# Replacements in an antibody Fv modeled against CueR

An arginine set among lysine, tyrosine and glutamate side chains marks a helical site on the HTH-type transcriptional regulator CueR from Pseudomonadota. All structures here are computed, and the binding effects estimated from them have not been tested experimentally.

Target sequence: MNISEVAKVTDLSVKTIRYYEEIGLVTPHRSSNGYRSFDKRETHKLQFLASARALGFSIENCRSLLALWVDRSRASADVKQIAQDHLTEIEEKIISLRDMQMTLQNLVRACAGDARPDCPILQGLSK

Starting Fv: VH: QVQLVQSGAEVKKPGASVKVSCKASGYGSTNQNINWVRQAPGQGLEWMGWINLYDGTADYAQKVQGRVTMTADTSTSTAYMDLRSLRSDDTAVYYCARAGSEESPGALAVWGQGTTVTVSS VL: DIVMTQTPLSLSVTPGQPASISCKSSQSLVDSEGDNLLYWYLQKPGQPPQLLIYEASNRFSGVPDRFSGSGSGTDFTLKISRVEAEDVGIYYCMQSFSLEKTFGQGTKVEIK

In silico complex, binder last:
Amino acid sequence: MNISEVAKVTDLSVKTIRYYEEIGLVTPHRSSNGYRSFDKRETHKLQFLASARALGFSIENCRSLLALWVDRSRASADVKQIAQDHLTEIEEKIISLRDMQMTLQNLVRACAGDARPDCPILQGLSK
Amino acid sequence: QVQLVQSGAEVKKPGASVKVSCKASGYGSTNQNINWVRQAPGQGLEWMGWINLYDGTADYAQKVQGRVTMTADTSTSTAYMDLRSLRSDDTAVYYCARAGSEESPGALAVWGQGTTVTVSS
Amino acid sequence: DIVMTQTPLSLSVTPGQPASISCKSSQSLVDSEGDNLLYWYLQKPGQPPQLLIYEASNRFSGVPDRFSGSGSGTDFTLKISRVEAEDVGIYYCMQSFSLEKTFGQGTKVEIK
Repeated sequence: MNISEVAKVTDLSVKTIRYYEEIGLVTPHRSSNGYRSFDKRETHKLQFLASARALGFSIENCRSLLALWVDRSRASADVKQIAQDHLTEIEEKIISLRDMQMTLQNLVRACAGDARPDCPILQGLSK
Repeated sequence: QVQLVQSGAEVKKPGASVKVSCKASGYGSTNQNINWVRQAPGQGLEWMGWINLYDGTADYAQKVQGRVTMTADTSTSTAYMDLRSLRSDDTAVYYCARAGSEESPGALAVWGQGTTVTVSS
Repeated sequence: DIVMTQTPLSLSVTPGQPASISCKSSQSLVDSEGDNLLYWYLQKPGQPPQLLIYEASNRFSGVPDRFSGSGSGTDFTLKISRVEAEDVGIYYCMQSFSLEKTFGQGTKVEIK
């Protein structure tokens, strides 16, 4: 597959795929004109990376997960630990987003939503 | 955030070899393609090749093919550039460099301090 | 490999005056997505090079807005709207279109 085709099937931008090559996550073949060609193995790596990034894993975690996925002697305990640490980060973000949601709901509830110039939403944000 | 720290200056005779190291430190010390760029005194920049620190695969510039070997020690996050059959025109500052972010692929955003190699009889 | 040609090779500029550096490539640097894979670096005296502009026109983080890049295909320009004392050094263009990265010869910028 060329880079445009791979970008479509992985839902990654071409720029992101170029970056992954530059940091060694994928190694496509190169033509004399510099165009990239991805075989099944490199396409599967990109699909794996796209999925892991969509779950919010950092590039460092993606590299570790990819290495373990490619290594047939994988230690599933290591994969589990990386995922558990990430779940903790996600839970903290959910709590923070819920607090933000409650704050904004209270401000919206207090705002009359009419032509009057005073608005609790703006006052709450200005604090 | 990532730093590239290189080995110290070297003085060599023609025909000898030199091995320059580049240690990545800070977060992402396993981030992985290290480029080597050299600069002769009063001259411009010349890309020599790159190495993937994870799997040790390397690609070399055509002009140095056959004389250079790039290796990696993943346990220490260190890249090495070994240049053989030294000539006086190999006298240069040797830099390691890598990409910085997803926004600037292809760019050499992080540079080591440089290693001066002097080849003289 | 792709040859990069810079002009001029040397500039002497009065502080506060503009400077312009040309970079020409032996072939188009436009990739399949329309991006120009052309990069600008400044090497200050006694320092390693530092990235200024990526993909022809994008300023790297922390680079002052007096630096701007333009051009497409084979013809590229770096402009400094008002040269300051800390801008002294050698400017290089680089292509990353091919596997083998190549640099221009450099343009030395000095203050008069």

H: and L: mark the binder's heavy and light chains; unprefixed residues belong to CueR. Numbering is sequential along each chain. Each mutant is compared with the baseline, the best design so far, and only improvements are carried forward.

(1) L:p.Asp31Asn + L:p.Leu37Lys makes CDR-L1 more positive. The original contacts are unknown because the starting Fv cannot be placed reliably on CueR. Predicted affinity decreases, with no structural explanation available.

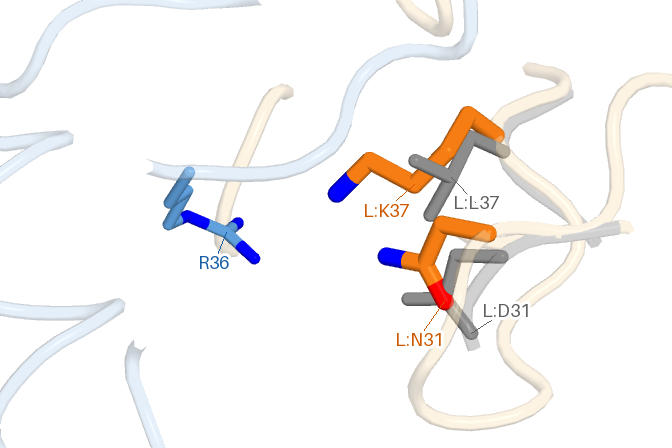
L:p.Asp31Asn + L:p.Leu37Lys is shown with Arg36, the old binder overlaid on the new pose, with old side chains gray, new ones orange and target residues blue. Each close-up shows one of several predicted models, with close polar atoms joined by dashes; only those that persist from model to model count as bonds in the text.

(2) H:p.Glu102Leu exchanges a CDR-H3 acid, whose partners are undefined, for a hydrophobic residue. It has essentially no effect on predicted binding, and the pose remains uncertain.

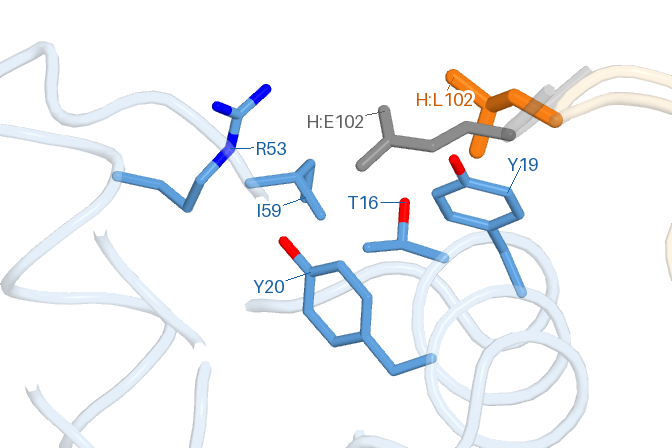
H:p.Glu102Leu is shown with Thr16, Tyr19 and Tyr20.

(3) H:p.Asn31Ala + H:p.Pro105Trp trims a CDR-H1 amide and substitutes a bulky aromatic for a CDR-H3 proline, neither with established contacts. The pair is likely detrimental to binding. No dependable pose emerges to show why.

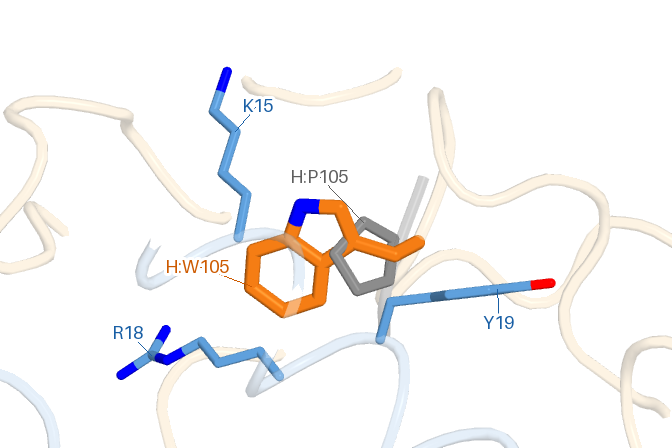
H:p.Pro105Trp is shown with Lys15, Arg18 and Tyr19.

(4) L:p.Asp35Glu lengthens a CDR-L1 acid, again without known partners, by one methylene. This mutant is expected to bind more avidly and becomes the baseline. The complex now has a defined pose, but L:Glu35 makes no persistent target contact, so the benefit may be indirect.

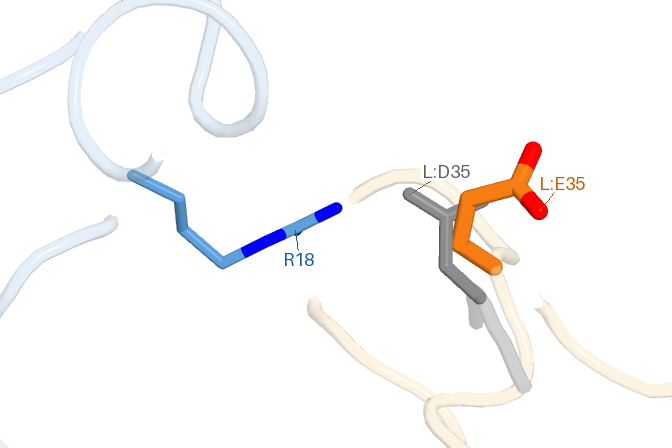
L:p.Asp35Glu is shown with Arg18.

(5) L:p.Glu55Lys + L:p.Phe97Val reverses a CDR-L2 charge paired with Lys15 and Arg18, and shrinks a CDR-L3 residue that lies against Tyr35 and hydrogen-bonds through its backbone to Arg36. Following these replacements, the Fv is predicted to bind less tightly. L:Lys55 finds no stable partner, and L:Val97 keeps only the Tyr35 contact. Charge repulsion is a plausible cause, although neither replacement is tested alone.

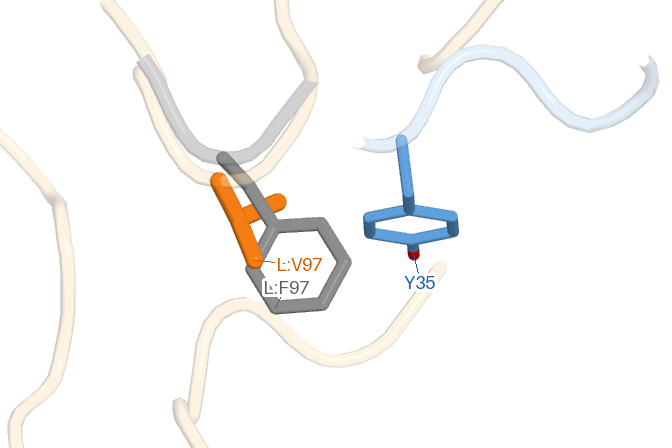
L:p.Phe97Val is shown with Tyr35.

(6) H:p.Gln32His replaces a CDR-H1 residue that only grazes Glu22, Ile23 and Arg63. Predicted affinity increases, making this the baseline. H:His32 rests against Ile23, and the H:Gly106 backbone gains a hydrogen bond to Glu22. The flat ring may cover Ile23 better than a flexible amide, offsetting losses elsewhere that include the L:Lys101 salt bridge to Glu22.

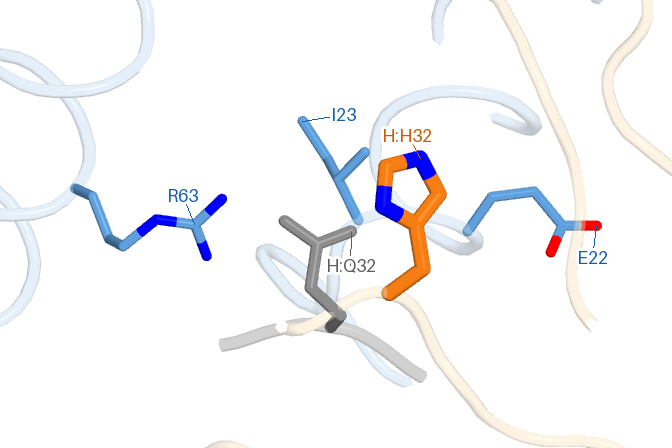
H:p.Gln32His is shown with Glu22, Ile23 and Arg63.

(7) H:p.Asn33Arg alters a CDR-H1 residue that hydrogen-bonds to the Glu21 backbone and meets Glu22 through packing and a main-chain hydrogen bond. It weakens predicted binding. The arginine keeps the Glu22 contacts and forms a salt bridge with Glu21, but hydrogen bonds to the Glu21 backbone, Thr27, Arg18 and Arg36 disappear across the interface. Its bulk probably costs more than the charge pair returns.

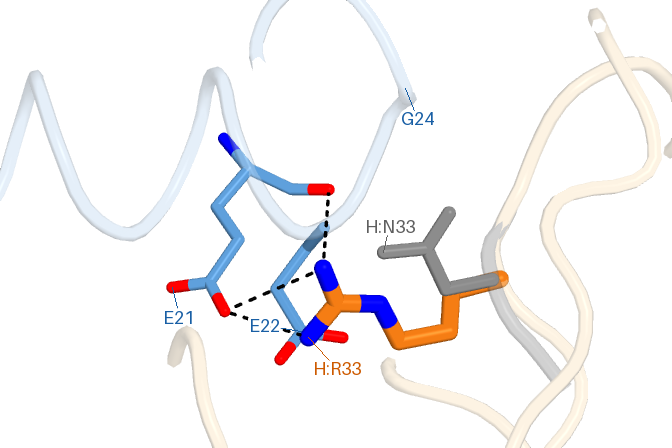
H:p.Asn33Arg is shown with Glu21, Glu22 and Gly24.

(8) H:p.Tyr54Ser + H:p.Ala99Tyr removes a CDR-H2 ring lying against Arg63 and enlarges a CDR-H3 residue touching Glu22. The combination is likely detrimental to binding in the model. H:Ser54 only brushes Gly24 and Arg63, H:Tyr99 still meets Glu22, and Arg18 loses bonds to several partners while gaining L:Asp31. Lost packing, crowding or both could be responsible.

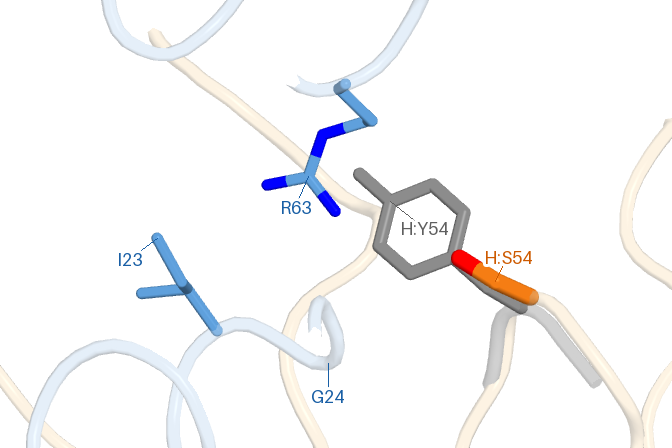
H:p.Tyr54Ser is shown with Ile23, Gly24 and Arg63.

(9) H:p.Asn33Val + H:p.Asn52Gln changes the asparagine at Glu21 and Glu22, and another in CDR-H2 that hydrogen-bonds to Thr27 and the Gly24 backbone. The mutant is expected to bind less avidly than the baseline. Packing and the Thr27 bond survive, but the bonds to the Glu21 and Gly24 backbones do not. Valine has no polar side chain, and glutamine may be too long for the original geometry.

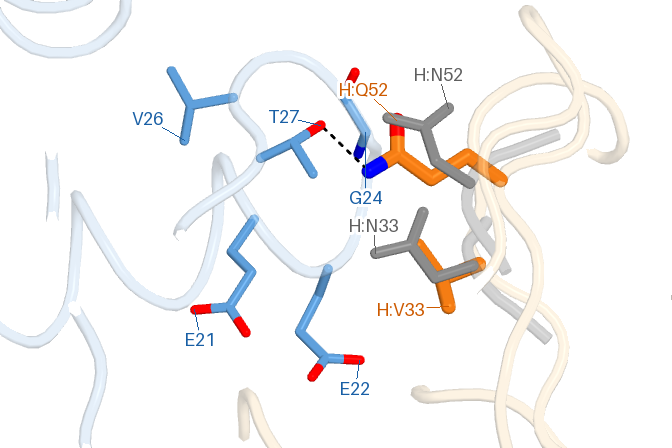
H:p.Asn33Val + H:p.Asn52Gln is shown with Glu21, Glu22, Gly24 and Thr27.

(10) L:p.Glu33Ser + L:p.Ser96Gly shortens a CDR-L1 residue that covers Ser13 and Val14 and bonds to the Val14 backbone, along with a CDR-L3 residue whose backbone bonds to Arg36. The resulting Fv is predicted to bind less tightly. L:Ser33 retains only Val14 packing, L:Gly96 scarcely reaches Arg36, and heavy-chain contacts with Thr27 and Arg30 are lost. Despite new contacts at Thr16 and Gly34, this suggests a less favorable seating.

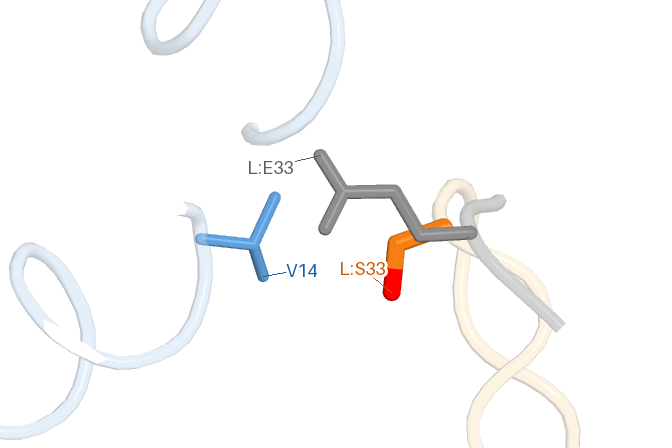
L:p.Glu33Ser is shown with Val14, the old binder overlaid on the new pose.

(11) L:p.Leu99Ser replaces a CDR-L3 leucine that lies against Arg30 and Arg36 and shares a main-chain hydrogen bond with Gly34. Computed affinity decreases. Serine adds a bond to the Gly34 backbone but gives up Arg36, and L:Tyr39 loses its bond to Arg18. Nonpolar bulk against the arginines appears more valuable than the added hydrogen bond.

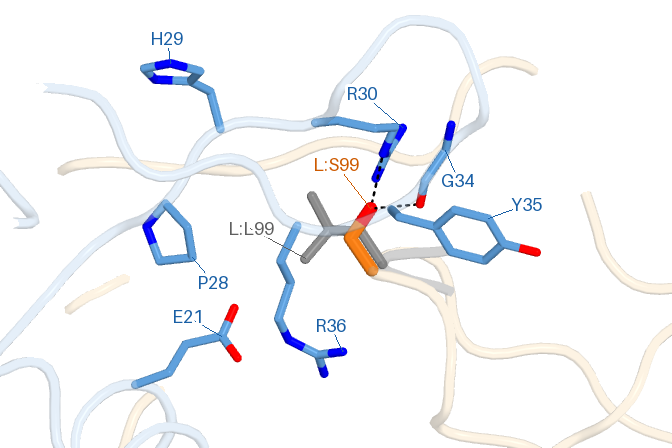
L:p.Leu99Ser is shown with Arg30, Gly34 and Arg36.

(12) H:p.Asn33Arg + H:p.Asn52Ser enlarges the residue at Glu21 and Glu22 while shortening the one at Gly24 and Thr27. The pair weakens modeled binding. H:Arg33 forms its Glu21 salt bridge and this time keeps the bond to that backbone, but H:Ser52 merely skims Gly24. Hydrogen bonds to Arg18 and Arg36 vanish as in mutant 7, suggesting that the arginine again disturbs the wider fit.

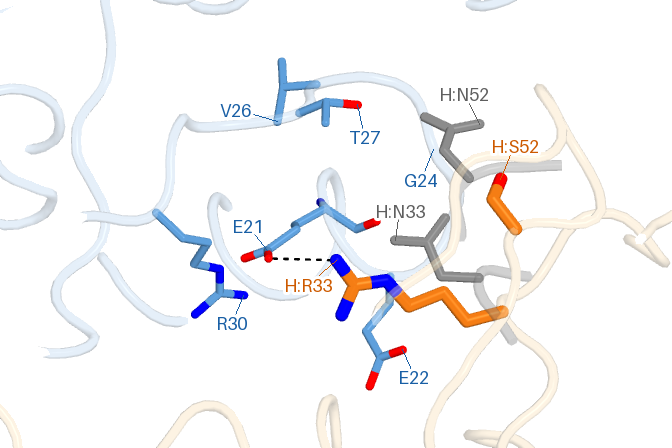
H:p.Asn33Arg + H:p.Asn52Ser is shown with Glu21, Glu22, Gly24 and Thr27.

(13) H:p.Trp50Tyr + H:p.Glu103Tyr changes a CDR-H2 ring resting on Glu21 and a CDR-H3 residue whose backbone bonds to Lys15. The model rates this as likely detrimental to binding. The Lys15 bond persists, whereas H:Tyr50 makes only glancing contact with Glu21 and Thr27. The smaller ring may underfill its space, though the effects cannot be separated.

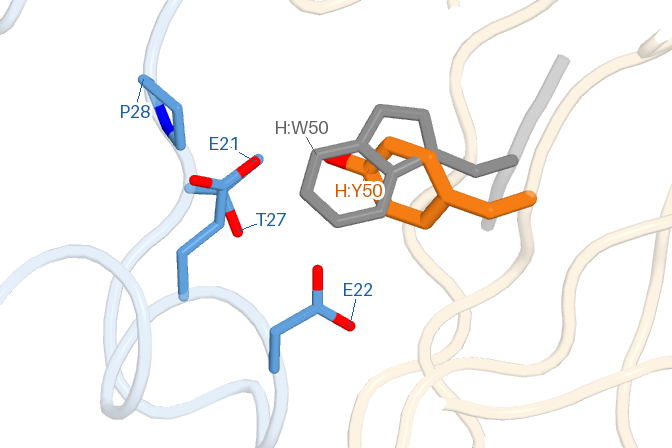
H:p.Trp50Tyr is shown with Glu21 and Thr27.

(14) H:p.Asn52Gln + L:p.Glu100Gln lengthens the amide at Gly24 and Thr27 and neutralizes a CDR-L3 acid paired with Arg30. The mutant is expected to bind far less avidly than the baseline. H:Gln52 holds Thr27 but loses Gly24, and L:Gln100 forms no salt bridge. Mutant 9 also carries H:Gln52 and suffers less, which implicates the lost charge pair without isolating it.

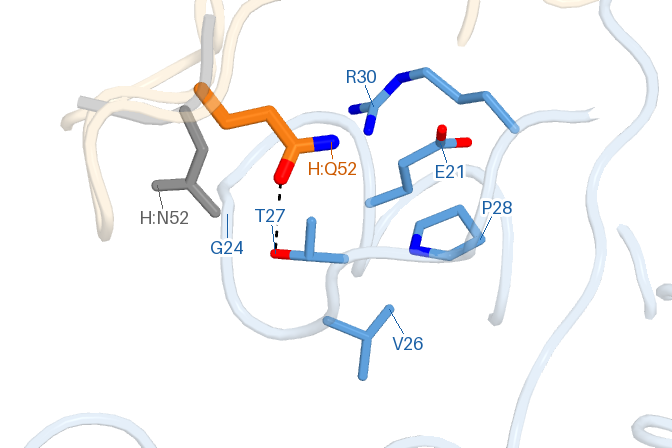
H:p.Asn52Gln is shown with Gly24, Thr27 and Arg30.

(15) L:p.Lys101Arg exchanges basic residues in CDR-L3, close to the similarly charged Arg36. Afterward, the Fv is predicted to bind about as tightly as the baseline, which is retained. The arginine gains a salt bridge with Glu22 but remains near Arg36, where repulsion may limit any benefit.

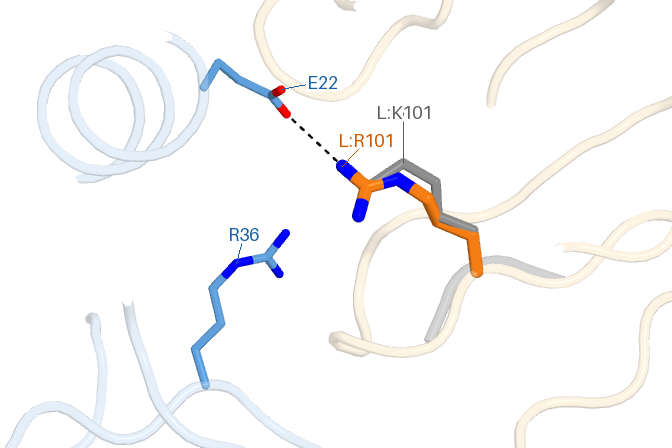
L:p.Lys101Arg is shown with Glu22 and Arg36.

(16) L:p.Glu33Gln neutralizes the residue covering Ser13 and Val14 and bonding to the Val14 backbone. Predicted affinity is roughly maintained, and the baseline stands. Glutamine reproduces these contacts, suggesting that reach and hydrogen bonding matter more here than charge.

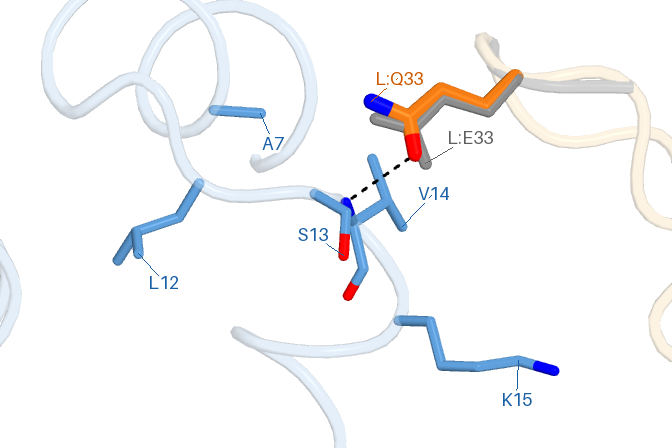
L:p.Glu33Gln is shown with Ser13 and Val14.

(17) L:p.Ser98Ile + L:p.Leu99Ile replaces a CDR-L3 serine in marginal contact with Gly34 and Arg36, and the leucine at Arg30, Gly34 and Arg36. The pair improves predicted binding and is kept. L:Ile98 settles against Gly34 and Tyr35 while L:Ile99 preserves the leucine's contacts, although L:Ser96 loses its bond to Arg36. Added nonpolar packing is a plausible reason, but neither replacement can be credited alone.

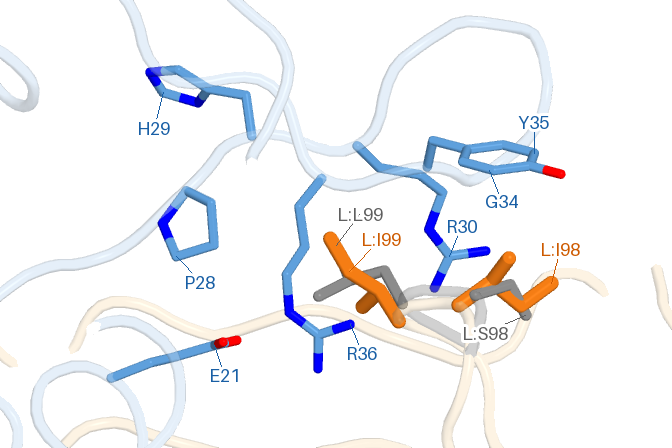
L:p.Ser98Ile + L:p.Leu99Ile is shown with Arg30, Gly34, Tyr35 and Arg36.

The best design carries H:p.Gln32His + L:p.Asp35Glu + L:p.Ser98Ile + L:p.Leu99Ile. It is predicted to bind far better than the starting Fv, with moderate confidence in the modeled interface.

Final Fv: VH: QVQLVQSGAEVKKPGASVKVSCKASGYGSTNHNINWVRQAPGQGLEWMGWINLYDGTADYAQKVQGRVTMTADTSTSTAYMDLRSLRSDDTAVYYCARAGSEESPGALAVWGQGTTVTVSS VL: DIVMTQTPLSLSVTPGQPASISCKSSQSLVDSEGENLLYWYLQKPGQPPQLLIYEASNRFSGVPDRFSGSGSGTDFTLKISRVEAEDVGIYYCMQSFIIEKTFGQGTKVEIK

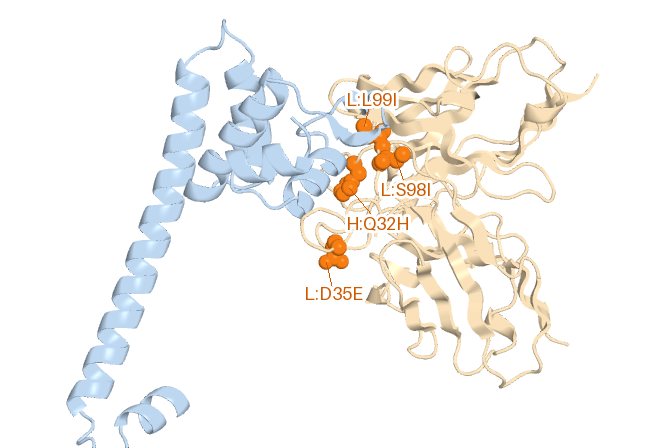
The final complex shows CueR in pale blue and the Fv in pale orange, with side chains that differ from the start as orange spheres.

From Glu21 to Thr27, the predictions favor short amides at H:Asn33 and H:Asn52 that bond to the target backbone, surrounded by rings: H:His32 on Ile23, H:Trp50 on Glu21, and H:Tyr54 on Gly24 and nearby Arg63. From Arg30 to Arg36, they favor nonpolar bulk at L:Phe97, L:Ile98 and L:Ile99. Acids suit the basic residues, with L:Glu55 facing Lys15, and H:Asp59 and L:Glu100 facing Arg30. Arg18 is held by H:Pro105, L:Leu37 and L:Tyr39. Either L:Glu33 or L:Gln33 serves at Ser13 and Val14, and L:Glu35 is preferred to aspartate despite lacking a lasting contact.

The predictions argue most directly against arginine in place of H:Asn33 and serine in place of L:Leu99, each of which gains a polar contact while losing others. Paired replacements also caution against resizing H:Asn52, shrinking the contacting aromatics, or removing the acids that face Lys15 and Arg30.